Q: My starting design is an antibody Fv against a ferrous iron transporter FeoA-like domain-containing protein. How does it sit?

Target: MDLTSLQKGQQAKVKGIKEGCPYEIKQRLLDLGFVHGAAIRIQNISPLGDPIAYEIHRTLICLRKEDALYVGIEIKEGNKDDK

Starting design: VH: EVQLVESGGGLVQPGGSLRLSCAASGFDFQFFPMNWVRQAPGKGLEWVGEIRSKALGGTTHYAESVKGRFTISRDDSKNSLYLQMNSLKTEDTAVYYCARIIRFFMHIVVINLNEFPWGQGTTVTVSS VL: DIVMTQTPLSLSVTPGQPASISCKSSQSLVASFGYSFVNWVLQKPGQSPQRLIYEPPYHASGVPDRFSGSGSGTDFTLKISRVEAEDVGVYYCMQATFRPTFGQGTKLEIK

A: All structures and binding effects here come from a prediction model, not from experiments. Numbering is sequential along each chain, and binder residues are marked VH or VL.

CDR-H3 dominates. VH Val109 and Ile111 pair their backbones with a target strand at Cys62 and Leu60, while VH Phe105, Ile108 and Val110 cover a largely hydrophobic patch including target Ile25, Leu29 and Leu32. CDR-H1 lies against target His57, and CDR-H2 reaches target Asp31.

Q: VH His107 touches target Ile25 and Arg64 and hydrogen-bonds to Asp67. What happens to binding with VH His107→Asp?

A: Predicted binding decreases. The aspartate forms a salt bridge with target Arg64 but gives up Ile25 and Asp67. The new charge pair apparently cannot repay those losses.

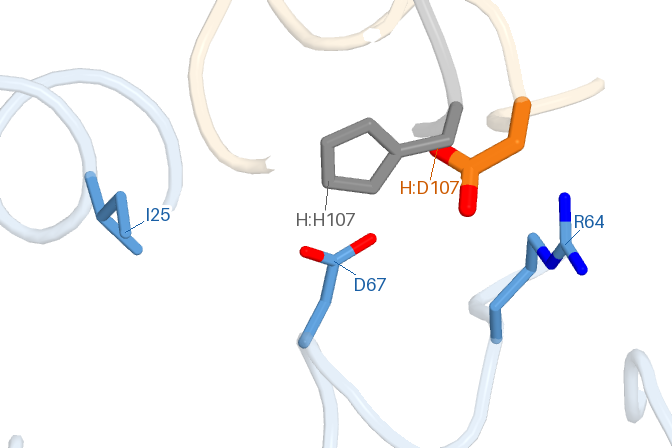
VH His107→Asp, with the old side chain gray, the new one orange, and target Ile25, Arg64 and Asp67 blue. Here and below, any dashes link polar atoms that lie close in one sampled model; the discussion ignores those that don't recur across predictions.

Q: VH Arg52 bonds to target Gln27 and Asp31, VH Phe105 rests on target Glu24, Ile25 and Arg28, and VL Phe33 meets target Arg64. With VH Arg52→Pro, VH Phe105→Tyr and VL Phe33→Ile, would binding suffer?

A: Yes, it is expected to suffer badly, and no reliable pose emerges. Losing the arginine's salt bridge is a plausible cause, though this round cannot separate the mutations.

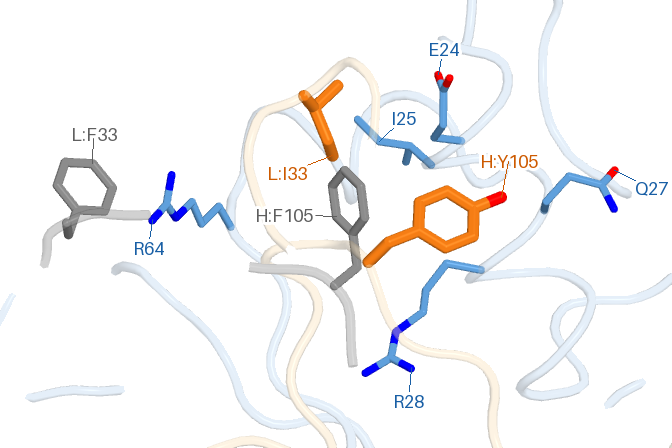
VH Phe105→Tyr and VL Phe33→Ile with target Glu24, Ile25, Arg28 and Arg64.

Q: VH Ile102 sits against target Leu32. Is the VH Ile102→Arg variant going to bind worse?

A: Yes, far worse in the model, which cannot place the binder with confidence. A long, charged side chain probably fits poorly against that leucine.

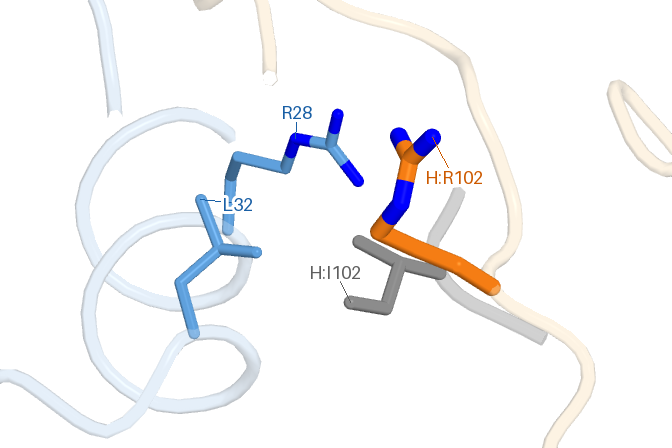
VH Ile102→Arg near target Arg28 and Leu32.

Q: Suppose I combine VH Ile102→Val, at that same leucine contact, with VH Phe104→Ile and VL Ser32→Leu. The phenylalanine grazes target Arg28, and the serine has no lasting contact. What happens?

A: Computed binding decreases. Valine still reaches target Leu32, and the other two positions remain marginal, so the contacts do not explain the drop.

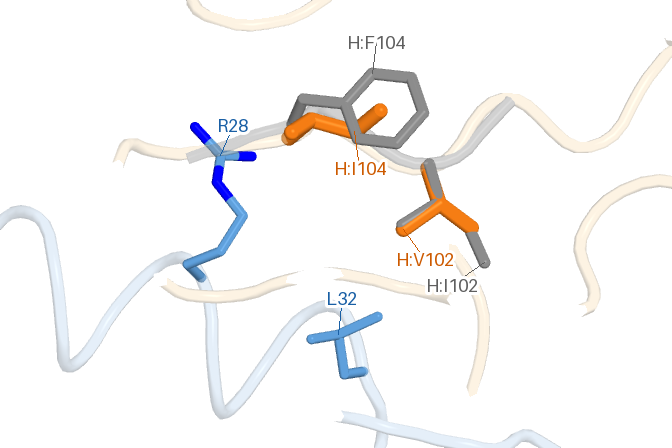
VH Ile102→Val and Phe104→Ile with target Arg28 and Leu32.

Q: VH Phe31 covers target Val35 and His57, VH Ser53 brushes target Leu30, and VH Ile111 lies along target Leu60. Would VH Phe31→Met, Ser53→Ala and Ile111→Leu hurt binding?

A: Yes, the predicted loss is large, and the pose becomes uncertain. The replacements are all nonpolar, so shape may matter as well as hydrophobicity, but no single mutation can be blamed.

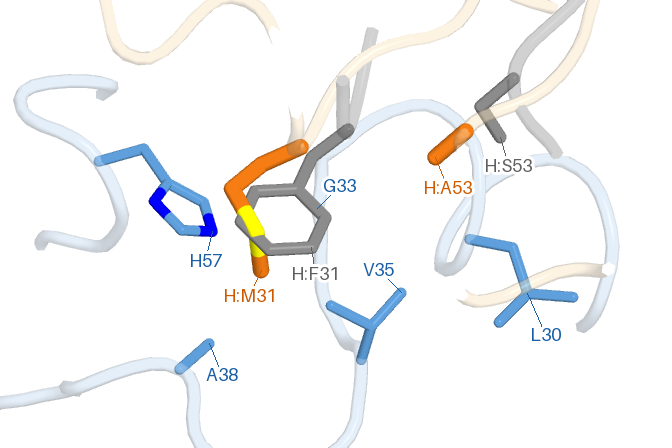
VH Phe31→Met and Ser53→Ala near target Leu30, Val35 and His57.

Q: VL Phe33 leans on target Arg64. Is the VL Phe33→Asn variant going to bind worse?

A: No, about equally by prediction, and the parent sequence stays unchanged. Asparagine only skims target Ile25. CDR-H1 gains backbone hydrogen bonds to target His57 and Arg58, while bonds to target Gln27 and Arg28 disappear. This light-chain ring seems dispensable.

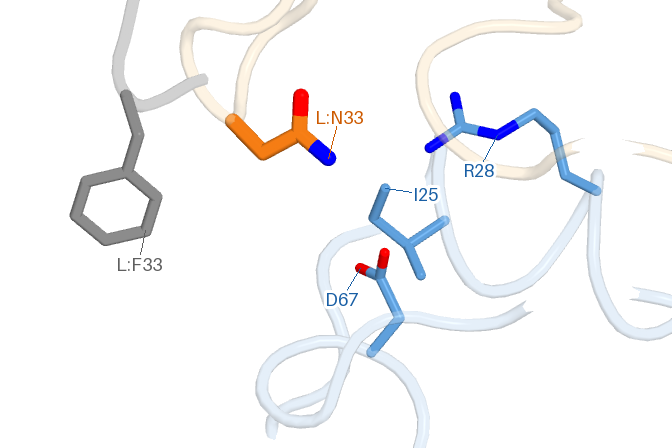
VL Phe33→Asn with target Ile25, Arg28 and Asp67, the old binder overlaid on the new pose.

Q: VH Phe105 covers target Glu24, Ile25 and Arg28, VH Val109 pairs with target Cys62, and VH Phe116 just reaches target Thr59. What happens with VH Phe105→Glu, Val109→Tyr and Phe116→Arg?

A: Modelled binding decreases. Tyrosine keeps the backbone bond and adds packing on target Cys62, while arginine finds no steady partner. Glutamate loses the ring's packing and sits near target Glu24, so charge repulsion may contribute.

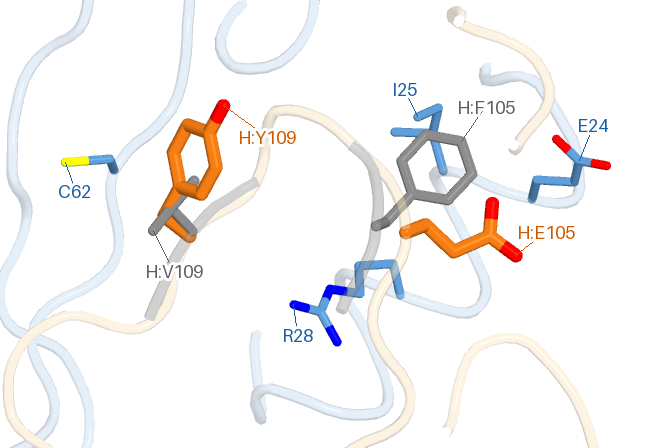
VH Val109→Tyr and Phe105→Glu with target Glu24, Ile25, Arg28 and Cys62.

Q: If VH Phe31→Asp replaced the ring lying on target Val35 and His57, would binding suffer?

A: Yes, it is predicted to suffer. There is no dependable pose to inspect, but a small, charged side chain is probably a poor substitute for aromatic packing.

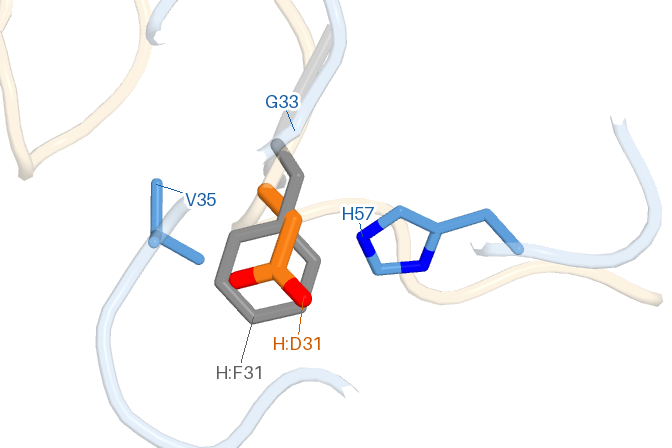
VH Phe31→Asp beside target Gly33, Val35 and His57.

Q: VH Arg52 hydrogen-bonds to target Gln27 and forms a salt bridge with Asp31. Will VH Arg52→Leu bind worse?

A: Yes, far worse as computed, with no trustworthy placement. Leucine can make neither interaction, which suggests that this part of the target needs a polar partner.

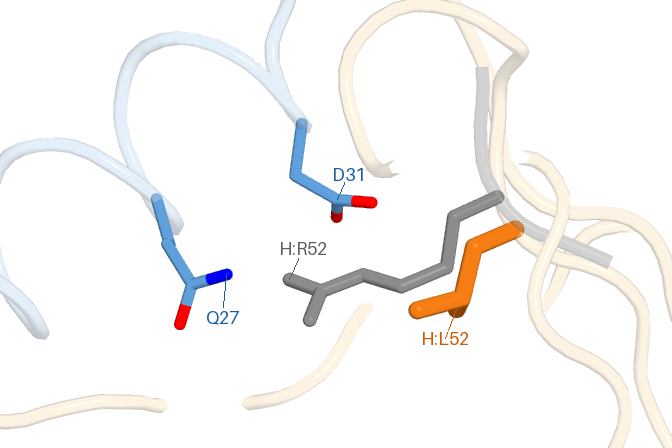
VH Arg52→Leu with target Gln27 and Asp31.

Q: VH Pro33 touches target Asp31, VH Val110 meets target Leu32 and Ile61, and VH Phe116 grazes target Thr59. What do VH Pro33→Asn, Val110→Ile and Phe116→Tyr do together?

A: Predicted binding falls sharply, and the pose is too uncertain to read. Altered loop shape or crowding near target Leu32 could be responsible, but neither is isolated.

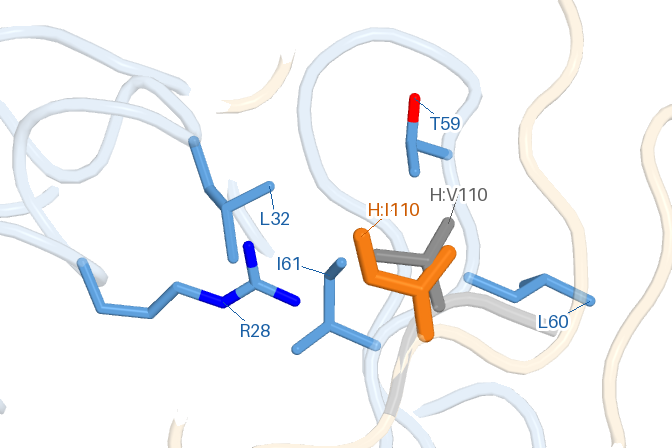
VH Val110→Ile near target Leu32, Thr59, Leu60 and Ile61.

Q: VH Val109 bonds backbone to backbone with target Cys62. With VH Val109→Arg alone, would binding suffer?

A: No, it is actually expected to improve, and this becomes the parent sequence. The backbone bond persists with no new steady contact, so the reason is unclear. Strand pairing uses main-chain atoms, which may explain why so different a side chain fits.

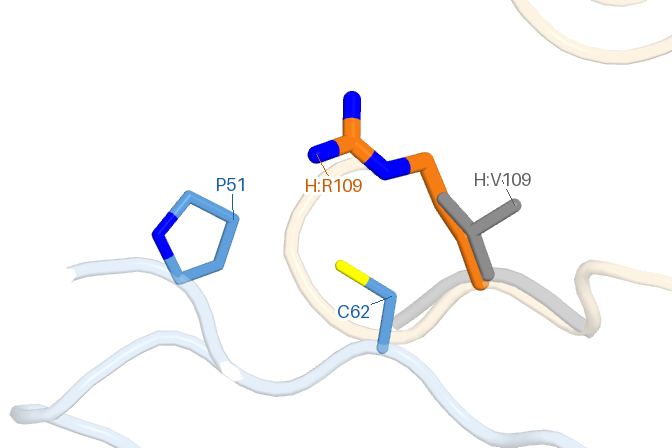
VH Val109→Arg beside target Pro51 and Cys62.

Q: VH Arg52 holds target Gln27 and Asp31, VH Arg109 pairs with target Cys62, and VH Phe116 brushes target Thr59. Will a variant with VH Arg52→His, Arg109→Met and Phe116→Thr bind worse?

A: Yes, worse in the prediction. Histidine and VH Ser53 both hydrogen-bond to target Asp31, methionine keeps the backbone pairing, and threonine makes no lasting contact. VH Ile108 loses target Ile25. Giving up the favorable VH Arg109 may be part of the cost.

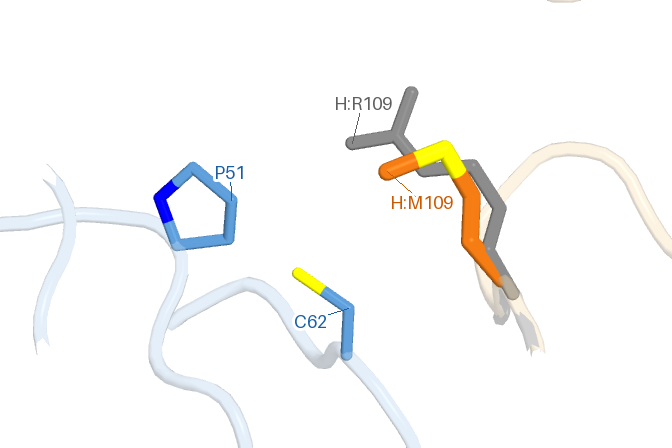
VH Arg109→Met beside target Pro51 and Cys62.

Q: VH Asn114 has no consistent contact with the target. What happens with VH Asn114→Arg?

A: Computed binding decreases. Arginine finds no partner either, yet VH Asp28 loses its packing on target His57 and a salt bridge with Arg58. The effect is presumably indirect.

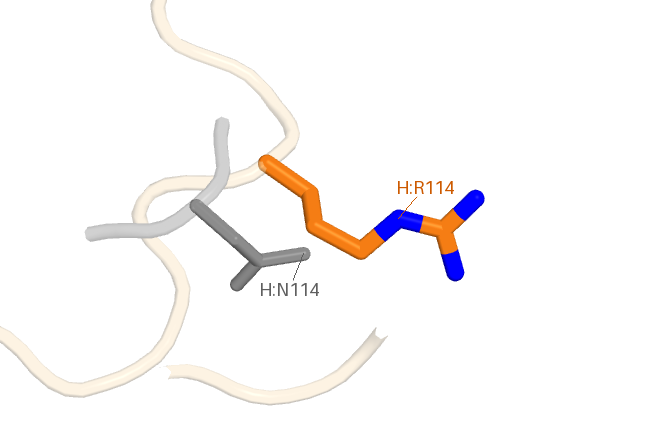
VH Asn114→Arg, with no target residue near enough to draw.

Q: VH Phe32 rests on target Leu32 and His57, VH Arg52 bonds to target Gln27 and Asp31, and VH Met106 has no steady contact. Would binding suffer with VH Phe32→Ser, Arg52→His and Met106→Pro?

A: No, modelled binding improves, and all three join the parent sequence. The new serine only grazes target Asp31, and proline makes no stable contact. Histidine presses against that aspartate and hydrogen-bonds to it, VH Ser53 adds further bonds there, and VH Phe31 gains target Gly33.

That network may outweigh lost contacts with target Arg58, Ile61 and Arg64. However, the same histidine appeared in a losing round, so the credit belongs to the combination.

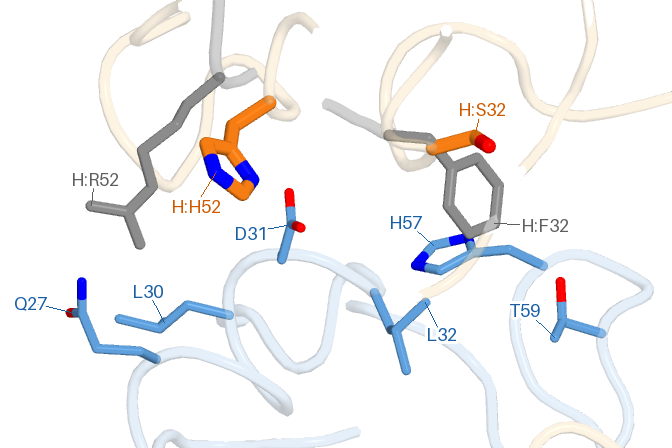
VH Arg52→His and Phe32→Ser with target Gln27, Asp31, Leu32 and His57.

Q: VH Phe31 now lies on target Gly33 and His57. In this background, will VH Phe31→Asp bind worse?

A: Yes, far worse by prediction. Aspartate keeps target His57 but loses Gly33, and VH Ser53 loses part of its hold on target Asp31. The ring probably helps seat the neighboring loop.

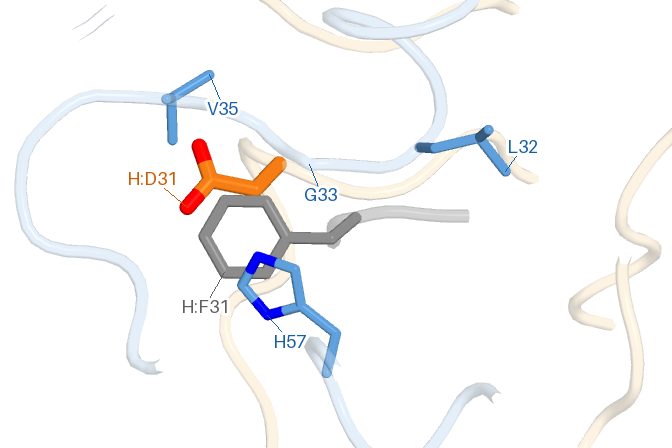
VH Phe31→Asp near target Leu32, Gly33, Val35 and His57.

Q: Which design comes out best overall?

A: The one carrying VH Phe32→Ser, Arg52→His, Met106→Pro and Val109→Arg. It is predicted to bind far better than the start, with moderate confidence in its interface.

Final design: VH: EVQLVESGGGLVQPGGSLRLSCAASGFDFQFSPMNWVRQAPGKGLEWVGEIHSKALGGTTHYAESVKGRFTISRDDSKNSLYLQMNSLKTEDTAVYYCARIIRFFPHIRVINLNEFPWGQGTTVTVSS VL: DIVMTQTPLSLSVTPGQPASISCKSSQSLVASFGYSFVNWVLQKPGQSPQRLIYEPPYHASGVPDRFSGSGSGTDFTLKISRVEAEDVGVYYCMQATFRPTFGQGTKLEIK

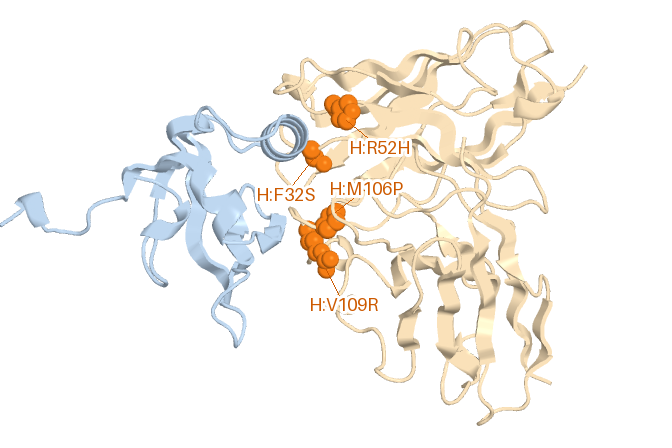
The final complex, with the target pale blue, the binder pale orange and the changed side chains as orange spheres.

Q: What does this target want from a binder?

A: The predictions favor a CDR-H3 that pairs with target Leu60 and Cys62 through the backbones of VH Ile111 and Arg109, with VH Asn112 bonding alongside. Hydrophobic side chains at VH 105, 108 and 110 cover the patch around target Ile25 and Leu32.

They also favor isoleucine at VH 102, phenylalanine at VH 31 against target His57, histidine at VH 107 facing target Asp67, and hydrogen-bond donors at VH 52 and 53 for target Asp31, where a salt bridge appears optional. VH Ser32, His52 and Pro106 are supported only as a set.

They disfavor aspartate at VH 31 or 107, arginine at VH 102 or 114, leucine at VH 52 and, less certainly, an acidic side chain beside target Glu24.